A nanobody against a rhodanese-like domain-containing protein

The target was a rhodanese-like domain-containing protein from Gammaproteobacteria: MKIIGDDDVVFVDVREAGEITKNGKIRGAVHVPRGVLEFQIDPSSSMHNDVFSSGKKIIFYCASGGRSMLAAGVAAEMGLSDPVFLEGGFKAWEKAGGAIDRESE

The starting binder was a nanobody: DVQLVESGGGLVQPGGSLRLSCAASGRTFSIFNMGWFRQAPGKEREFVVAINLFDKTKDAVSLEGRFTISRDNAKNTVYLQINSLRPEDTAVYYCASDEYVSLRASPNPDDYHYWGQGTLVTVSS

Backbone model:
């Protein structure tokens, strides 16, 4: 199943690394743990992640949506254009048969 | 400033076809559920068809597959193809979009936050 297939869209996974190791992540997602999110958004931070200055549409997600809804709120306050989150999070993505990147067996 | 603008409505004869357009601004609609609804005089707003971010569609069974949704991501536009038009299809047709990214195309109008102003389709006898 192809995520929209648009180079202008990126999923950002705000879960902890252990959740990704255990369950995988949405295919092509960029991992930005919630605890460092603001540092990775801030263009003046040494931790800045270029995904947030790329002009791409950012879709935040976590396991079930709660953390990512708040992450989208913080991102909007910091100036990202129309950040959104995935309702139901990674759990809903799995249930819908979405493509997943898995680190290992 | 999310805006949805429907166009393409008009007067058509029974058995004809019509394609409605919904031009969107203020967001990229390829990642949201988009839906078409309609409201005939004196009736409640009725679900017609919806499309999700995977291009999976859901349509109202009562419409017998005569209504097809599609979208053109480059134009940020959603279409409704209406075939085999009948007088009971006379209605104002509305385009709608949800507030957040959801994997389920919903037939419930309460799940959609953004609405166009509508375009009138009249099927004459």
């Amino acid at each position: 199943m192809k995520i929209i297939g648009d180079d202008d869209v990126v999923f950002v996974d705000v879960r902890e690394a252990g959740e990704i190791t255990k369950n995988g992540k949405i295919r092509g997602a960029v991992h930005v743990p919630r605890g460092v999110l603001e540092f990775q958004i801030d263009p003046s931070s040494s931790m800045h992640n270029d995904v947030f200055s790329s002009g791409k549409k950012i879709i935040f997600y976590c396991a079930s949506g709660g953390r990512s809804m708040l992450a989208a709120g913080v991102a909007a306050e910091m100036g990202l254009s129309d950040p959104v989150f995935l309702e139901g999070g990674f759990k809903a993505w799995e249930k819908a048969g979405g493509a997943i990147d898995r680190e290992s067996e | 400033d999310v805006q949805l603008v429907e166009s393409g409505g008009g007067l058509v004869q029974p058995g004809g076809s019509l394609r409605l357009s919904c031009a969107a601004s203020g967001r990229t609609f390829s990642i949201f559920n988009m839906g078409w609804f309609r409201q005939a005089p004196g009736k409640e707003r009725e679900f017609v068809v919806a499309i999700n971010l995977f291009d999976k569609t859901k349509d109202a069974v009562s419409l017998e597959g005569r209504f097809t949704i599609s979208r053109d991501n480059a134009k940020n536009t959603v279409y409704l193809q209406i075939n085999s038009l009948r007088p009971e299809d006379t209605a104002v047709y509305y385009c709608a979009s949800d507030e957040y990214v959801s994997l389920r195309a919903s037939p419930n109008p309460d799940d959609y936050h953004y609405w166009g102003q509508g375009t009138l389709v009249t099927v004459s006898s």

The site combined nonpolar target residues on strands (V9, I59), a loop (V84, F85, L86) and a helix (A92, W93, A96) with the charged K57, D82 and E87. All three binder loops, CDR1 to CDR3, reached it. Numbering is sequential along each chain and follows no antibody scheme. All structures and binding effects described here were computed, and none was measured.

The starting design served as the initial running best. With G26R/R27Q/I31R, the binder was predicted to bind far less avidly. In CDR1, G26 had grazed target D82, R27 had formed a salt bridge with it, and I31 had rested against target V9, K57 and I59. No reliable pose emerged, but losing the ion pair and placing arginine beside a lysine were both plausible costs.

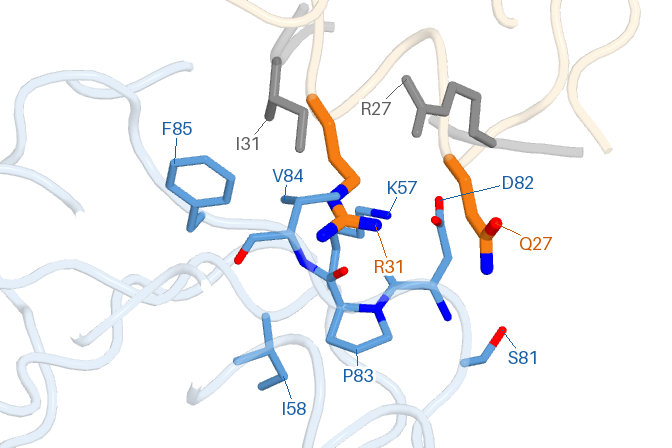
I31R and R27Q overlaid on the earlier pose near target K57 and D82, with old side chains gray, new ones orange and target residues blue. Dashes in these pictures mark polar contacts in a single prediction; the text goes by what most predictions agree on, which may be fewer bonds.

With I31T/V101P, predicted affinity fell steeply, leaving no dependable pose. V101 in CDR3 had nestled against target I59, V84 and L86 while its backbone hydrogen-bonded to that of target F85 and E87. Proline lacks an amide hydrogen and may have broken this pairing, while threonine made position 31 more polar.

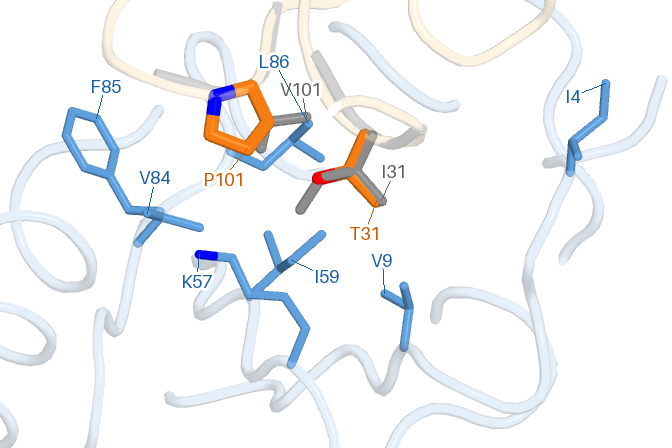
V101P and I31T with target V9, I59, V84 and L86.

Under L53I/Y100F/S102N/L103K, computed affinity moved sharply downward. L53 in CDR2 had skimmed target W93. In CDR3, Y100 had leaned on target F85, S102 had hydrogen-bonded to target E87, and L103 had sat among target L86, A92, W93 and A96. Lysine in that nonpolar setting was a likely culprit, although the new contacts remained uncertain.

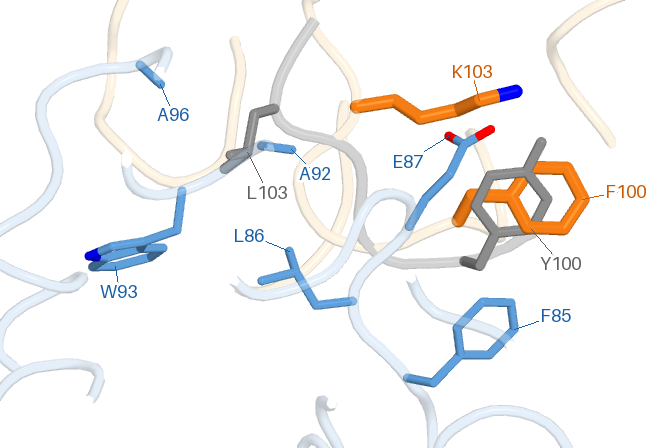
L103K and Y100F overlaid on the earlier pose near target F85, L86 and W93.

With G26E/Y100F, the binder was expected to bind less avidly, and its placement was unresolved. Glutamate may have been repelled by target D82, or the tyrosine hydroxyl may have been useful near target F85. The two effects could not be separated.

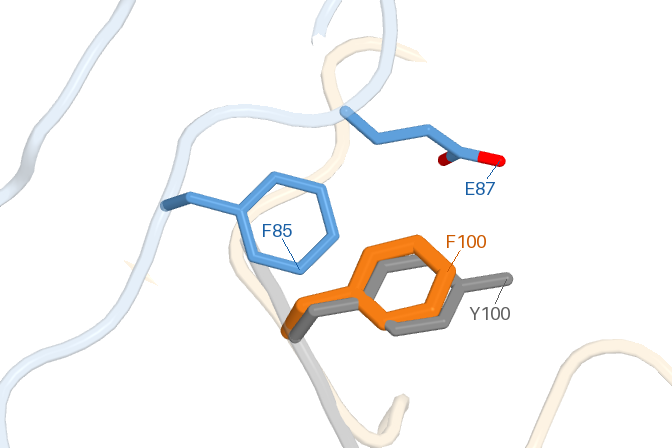
Y100F with target F85 and E87.

With R27Q/F32M, modelled affinity fell. Neutral glutamine could not preserve the salt bridge to target D82, and flexible methionine replaced a CDR1 ring that had lain against target K57 and V84. Either might have mattered, but no firm pose showed which. The starting design remained the running best.

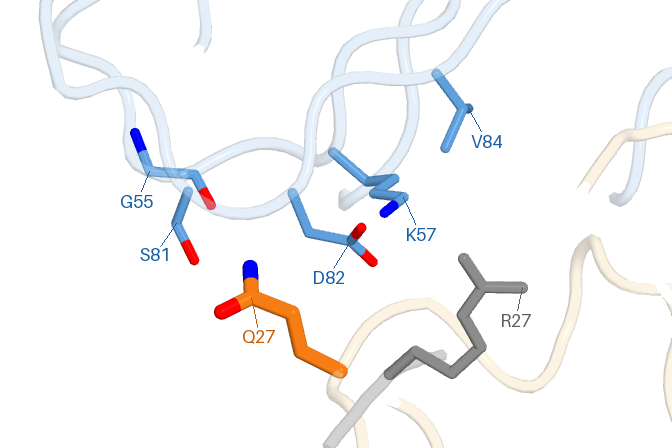
R27Q overlaid on the earlier pose near target K57 and D82.

Under D55I/Y100R, predicted affinity moved upward, and this variant became the running best. D55 in CDR2 had lacked a steady partner, whereas I55 brushed target I4. Position 100 left target F85 for E87, whose negative charge plausibly suited arginine. As the pose shifted, binder L53 gained a backbone hydrogen bond with target I4, binder F54 reached target F11, and binder L103 reached target M1. In exchange, binder I31 lost target V9 and I59, and binder V101 lost target L86.

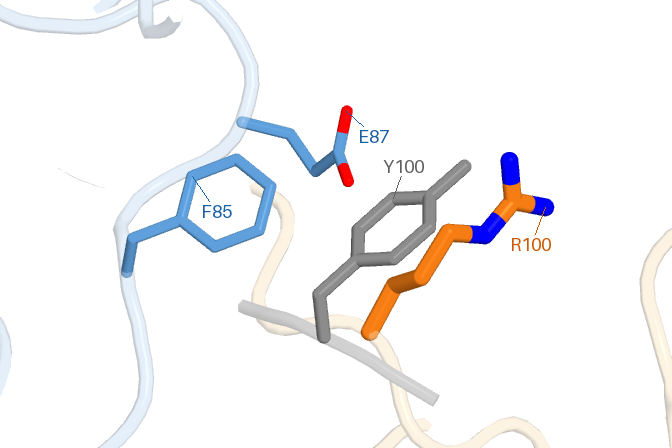
Y100R with target F85 and E87.

With S30A/L53P/F54W/R100Y, the binder was predicted to bind much less avidly and could not be reliably placed. Alanine removed the hydroxyl of S30, a CDR1 residue hydrogen-bonded to target K57. Proline may have disturbed the backbone bond to target I4, tryptophan may have crowded target M1, I3, F11 and W93, and tyrosine withdrew the positive charge beside target E87.

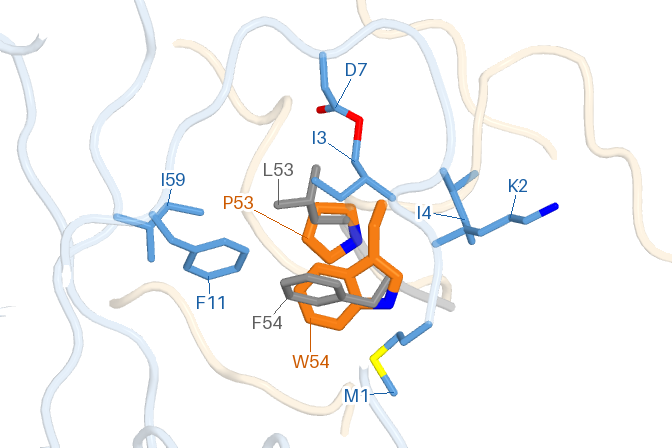
F54W and L53P overlaid on the earlier pose near target I3, I4 and F11.

With F54E/L103F, computed affinity dropped greatly. Glutamate brought a charge into the nonpolar surroundings of binder F54, and phenylalanine added bulk where L103 had fitted against target M1, L86, A92 and W93. Without a trustworthy pose, charge burial and crowding were only inferences.

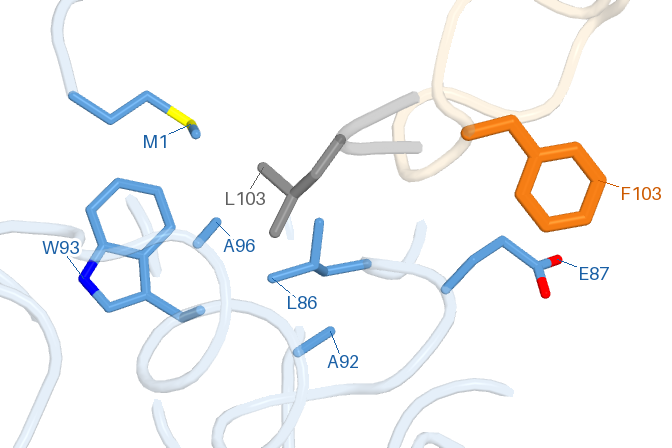
L103F overlaid on the earlier pose near target L86, A92 and W93.

Under F32R/I55T/V101F, modelled affinity moved far downward, with no clear bound arrangement. Binder F32 and I55 had made only glancing contacts, with target D82 and I4 respectively. V101 had fitted against target I59 and V84, where a large ring might have pried its backbone from target E87.

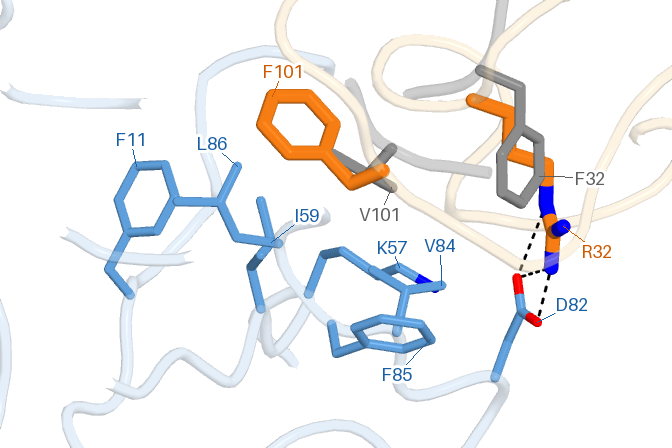
V101F and F32R with target I59, D82 and V84.

With I31T/I55G/R100V/V101R, the binder was expected to bind far more weakly. Threonine offered less nonpolar surface to target K57 and V84, and glycine removed the side chain near target I4. Arginine effectively moved from beside target E87 to the nonpolar target I59 and V84, probably a poor exchange, though the pose was unsettled.

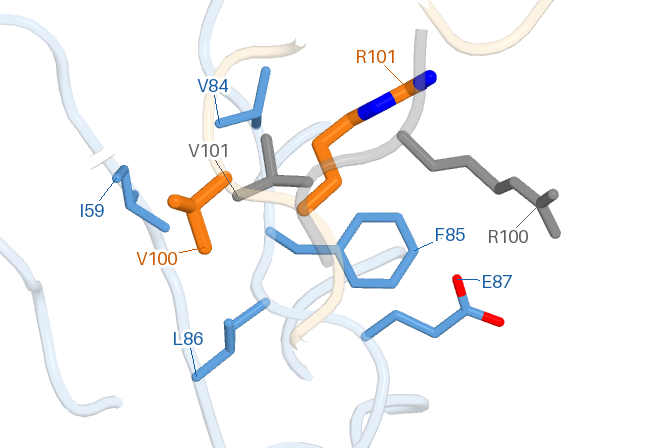
V101R and R100V with target I59, V84 and E87.

With I31T/F54Y, predicted affinity fell heavily. Both replacements introduced hydroxyls into hydrocarbon contacts, at target V84 for position 31 and target F11 and W93 for position 54. These groups may have lacked hydrogen-bond partners, but there was no reliable structure to check.

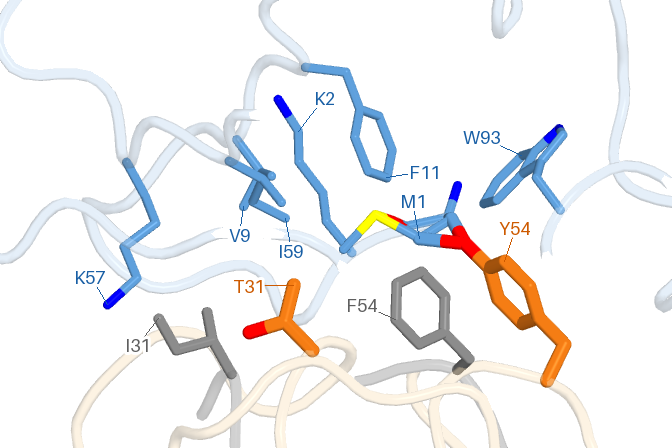
F54Y and I31T with target F11, K57 and W93.

Under L53M/F54L/K56N/A105P, computed affinity moved strongly upward, giving a new running best. The pose shifted, and CDR2 turned from the target's N-terminal stretch toward its helix. Position 53 traded target I3 and I4 for F11 and W93, binder L54 lay against target W93 and A96, and position 56 grazed target A96 instead of I4. Binder I31 regained target V9 and I59, while binder L103 exchanged target M1 for A96. Position 105 in CDR3 had no steady contact before or after. Flexible methionine and the smaller leucine may have shared the aromatic surface more comfortably, but no replacement was tested alone.

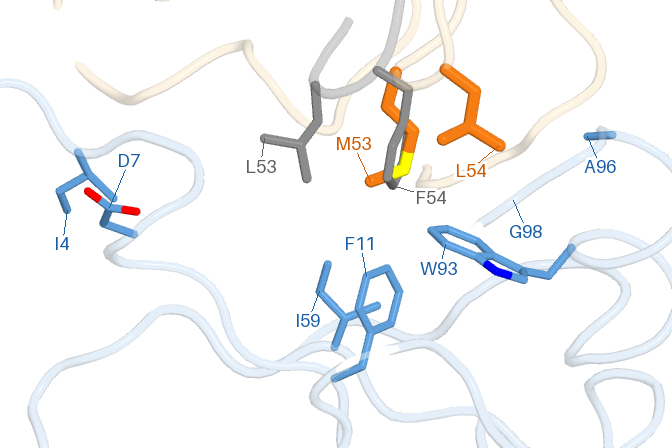
F54L and L53M with target F11, W93 and A96.

With I31D/M53L/L54F/V101P, the binder was predicted to bind far less avidly, and no convincing pose appeared. Besides undoing two CDR2 replacements near target W93, the variant set a carboxylate where isoleucine had met target V9 and I59. Proline again may have disrupted backbone pairing with target E87.

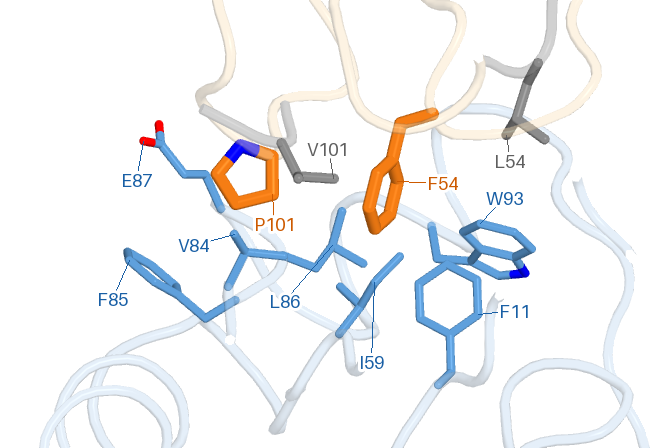
V101P and L54F overlaid on the earlier pose near target V84, E87 and W93.

With F32Y/S102T/D110N, modelled affinity rose, and these replacements joined the running best. F32 had skimmed target K57, and Y32 also lightly reached target D82 and V84. Binder T102 lay against target E87 as serine had, while position 110 in CDR3 still had no steady partner. These small differences did not clearly explain the gain.

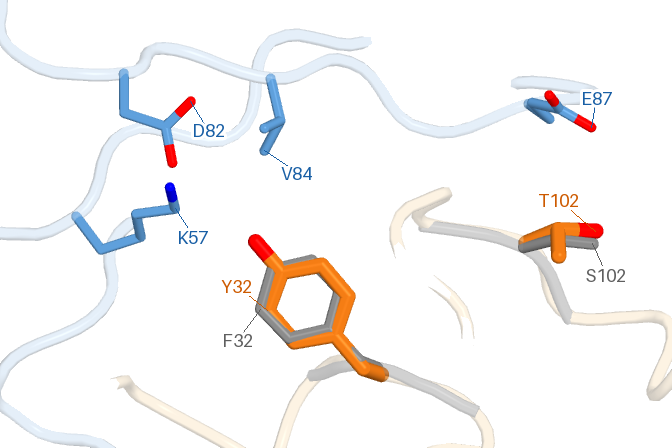
F32Y and S102T with target K57, D82, V84 and E87.

Under S30Q/L54V/V101R, predicted affinity moved steeply downward, and the pose became uncertain. Longer glutamine may have spoiled the hydrogen bond that S30 now made to target D6, and shorter valine may have fallen short of target W93, A96 and G98. Arginine again put a charge where V101 had met nonpolar surface, here target V84 and L86.

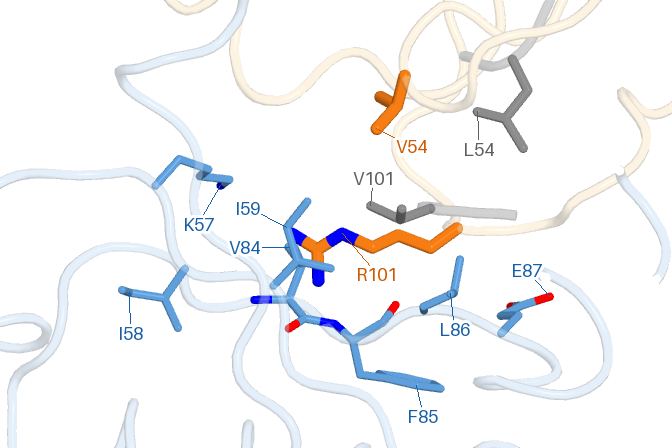
V101R and L54V overlaid on the earlier pose near target V84, L86 and E87.

With T28G/I31V/L54Y/T102S, the binder was expected to bind far less avidly. In a shifted pose, CDR1 position 28 traded a light touch on target V9 for a backbone hydrogen bond to target D8. Binder R27 gained contact with target K57 and hydrogen bonds to the backbones of target G55 and S81. Binder Y54 and S102 kept their predecessors' partners, but V31 lost target K57 and L103 lost target L86. Poorer packing may have outweighed the added hydrogen bonds.

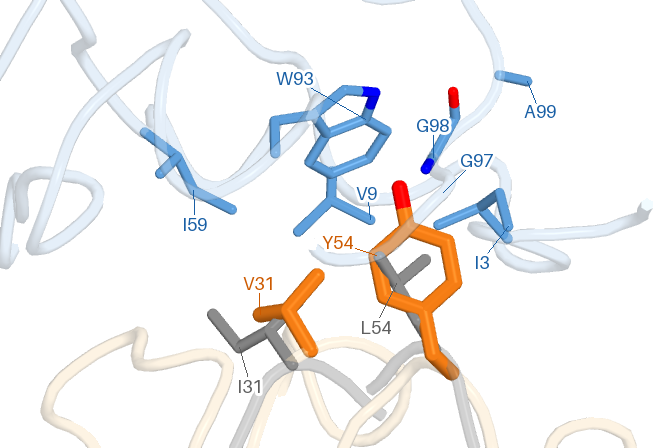
L54Y and I31V with target V9, I59, W93 and G98.

The best design overall carried F32Y/L53M/F54L/D55I/K56N/Y100R/S102T/A105P/D110N and was predicted to bind far more strongly than the start: DVQLVESGGGLVQPGGSLRLSCAASGRTFSIYNMGWFRQAPGKEREFVVAINMLINTKDAVSLEGRFTISRDNAKNTVYLQINSLRPEDTAVYYCASDERVTLRPSPNPNDYHYWGQGTLVTVSS

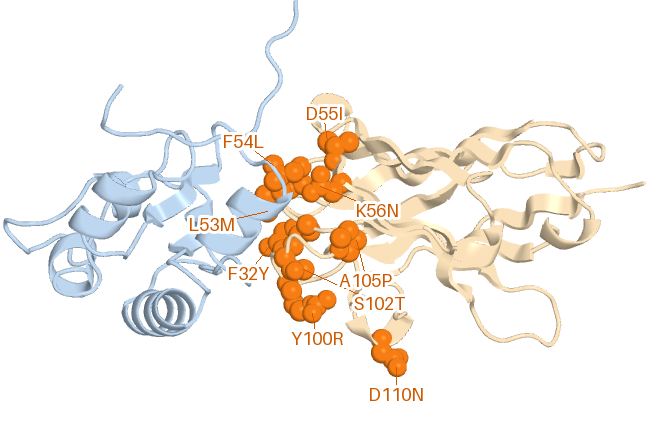
The final complex, with the target pale blue, the binder pale orange and side chains that differ from the start as orange spheres.

The predictions favored a binder built on medium-sized aliphatic side chains: I31 against target V9, K57 and I59, V101 against target V84 and L86, and L54 and L103 around target W93 and A96. Polar contacts completed the fit. Binder S30 hydrogen-bonded to target D6, while target E87 received a salt bridge from binder R100, a backbone hydrogen bond from V101 and packing from T102. The predictions disfavored variants with charge at binder positions 31, 54, 101 or 103, threonine at 31, proline at 53 or 101, phenylalanine at 101 or 103, or tyrosine or tryptophan at 54. Because replacements always came in groups, these preferences described combinations more securely than single residues.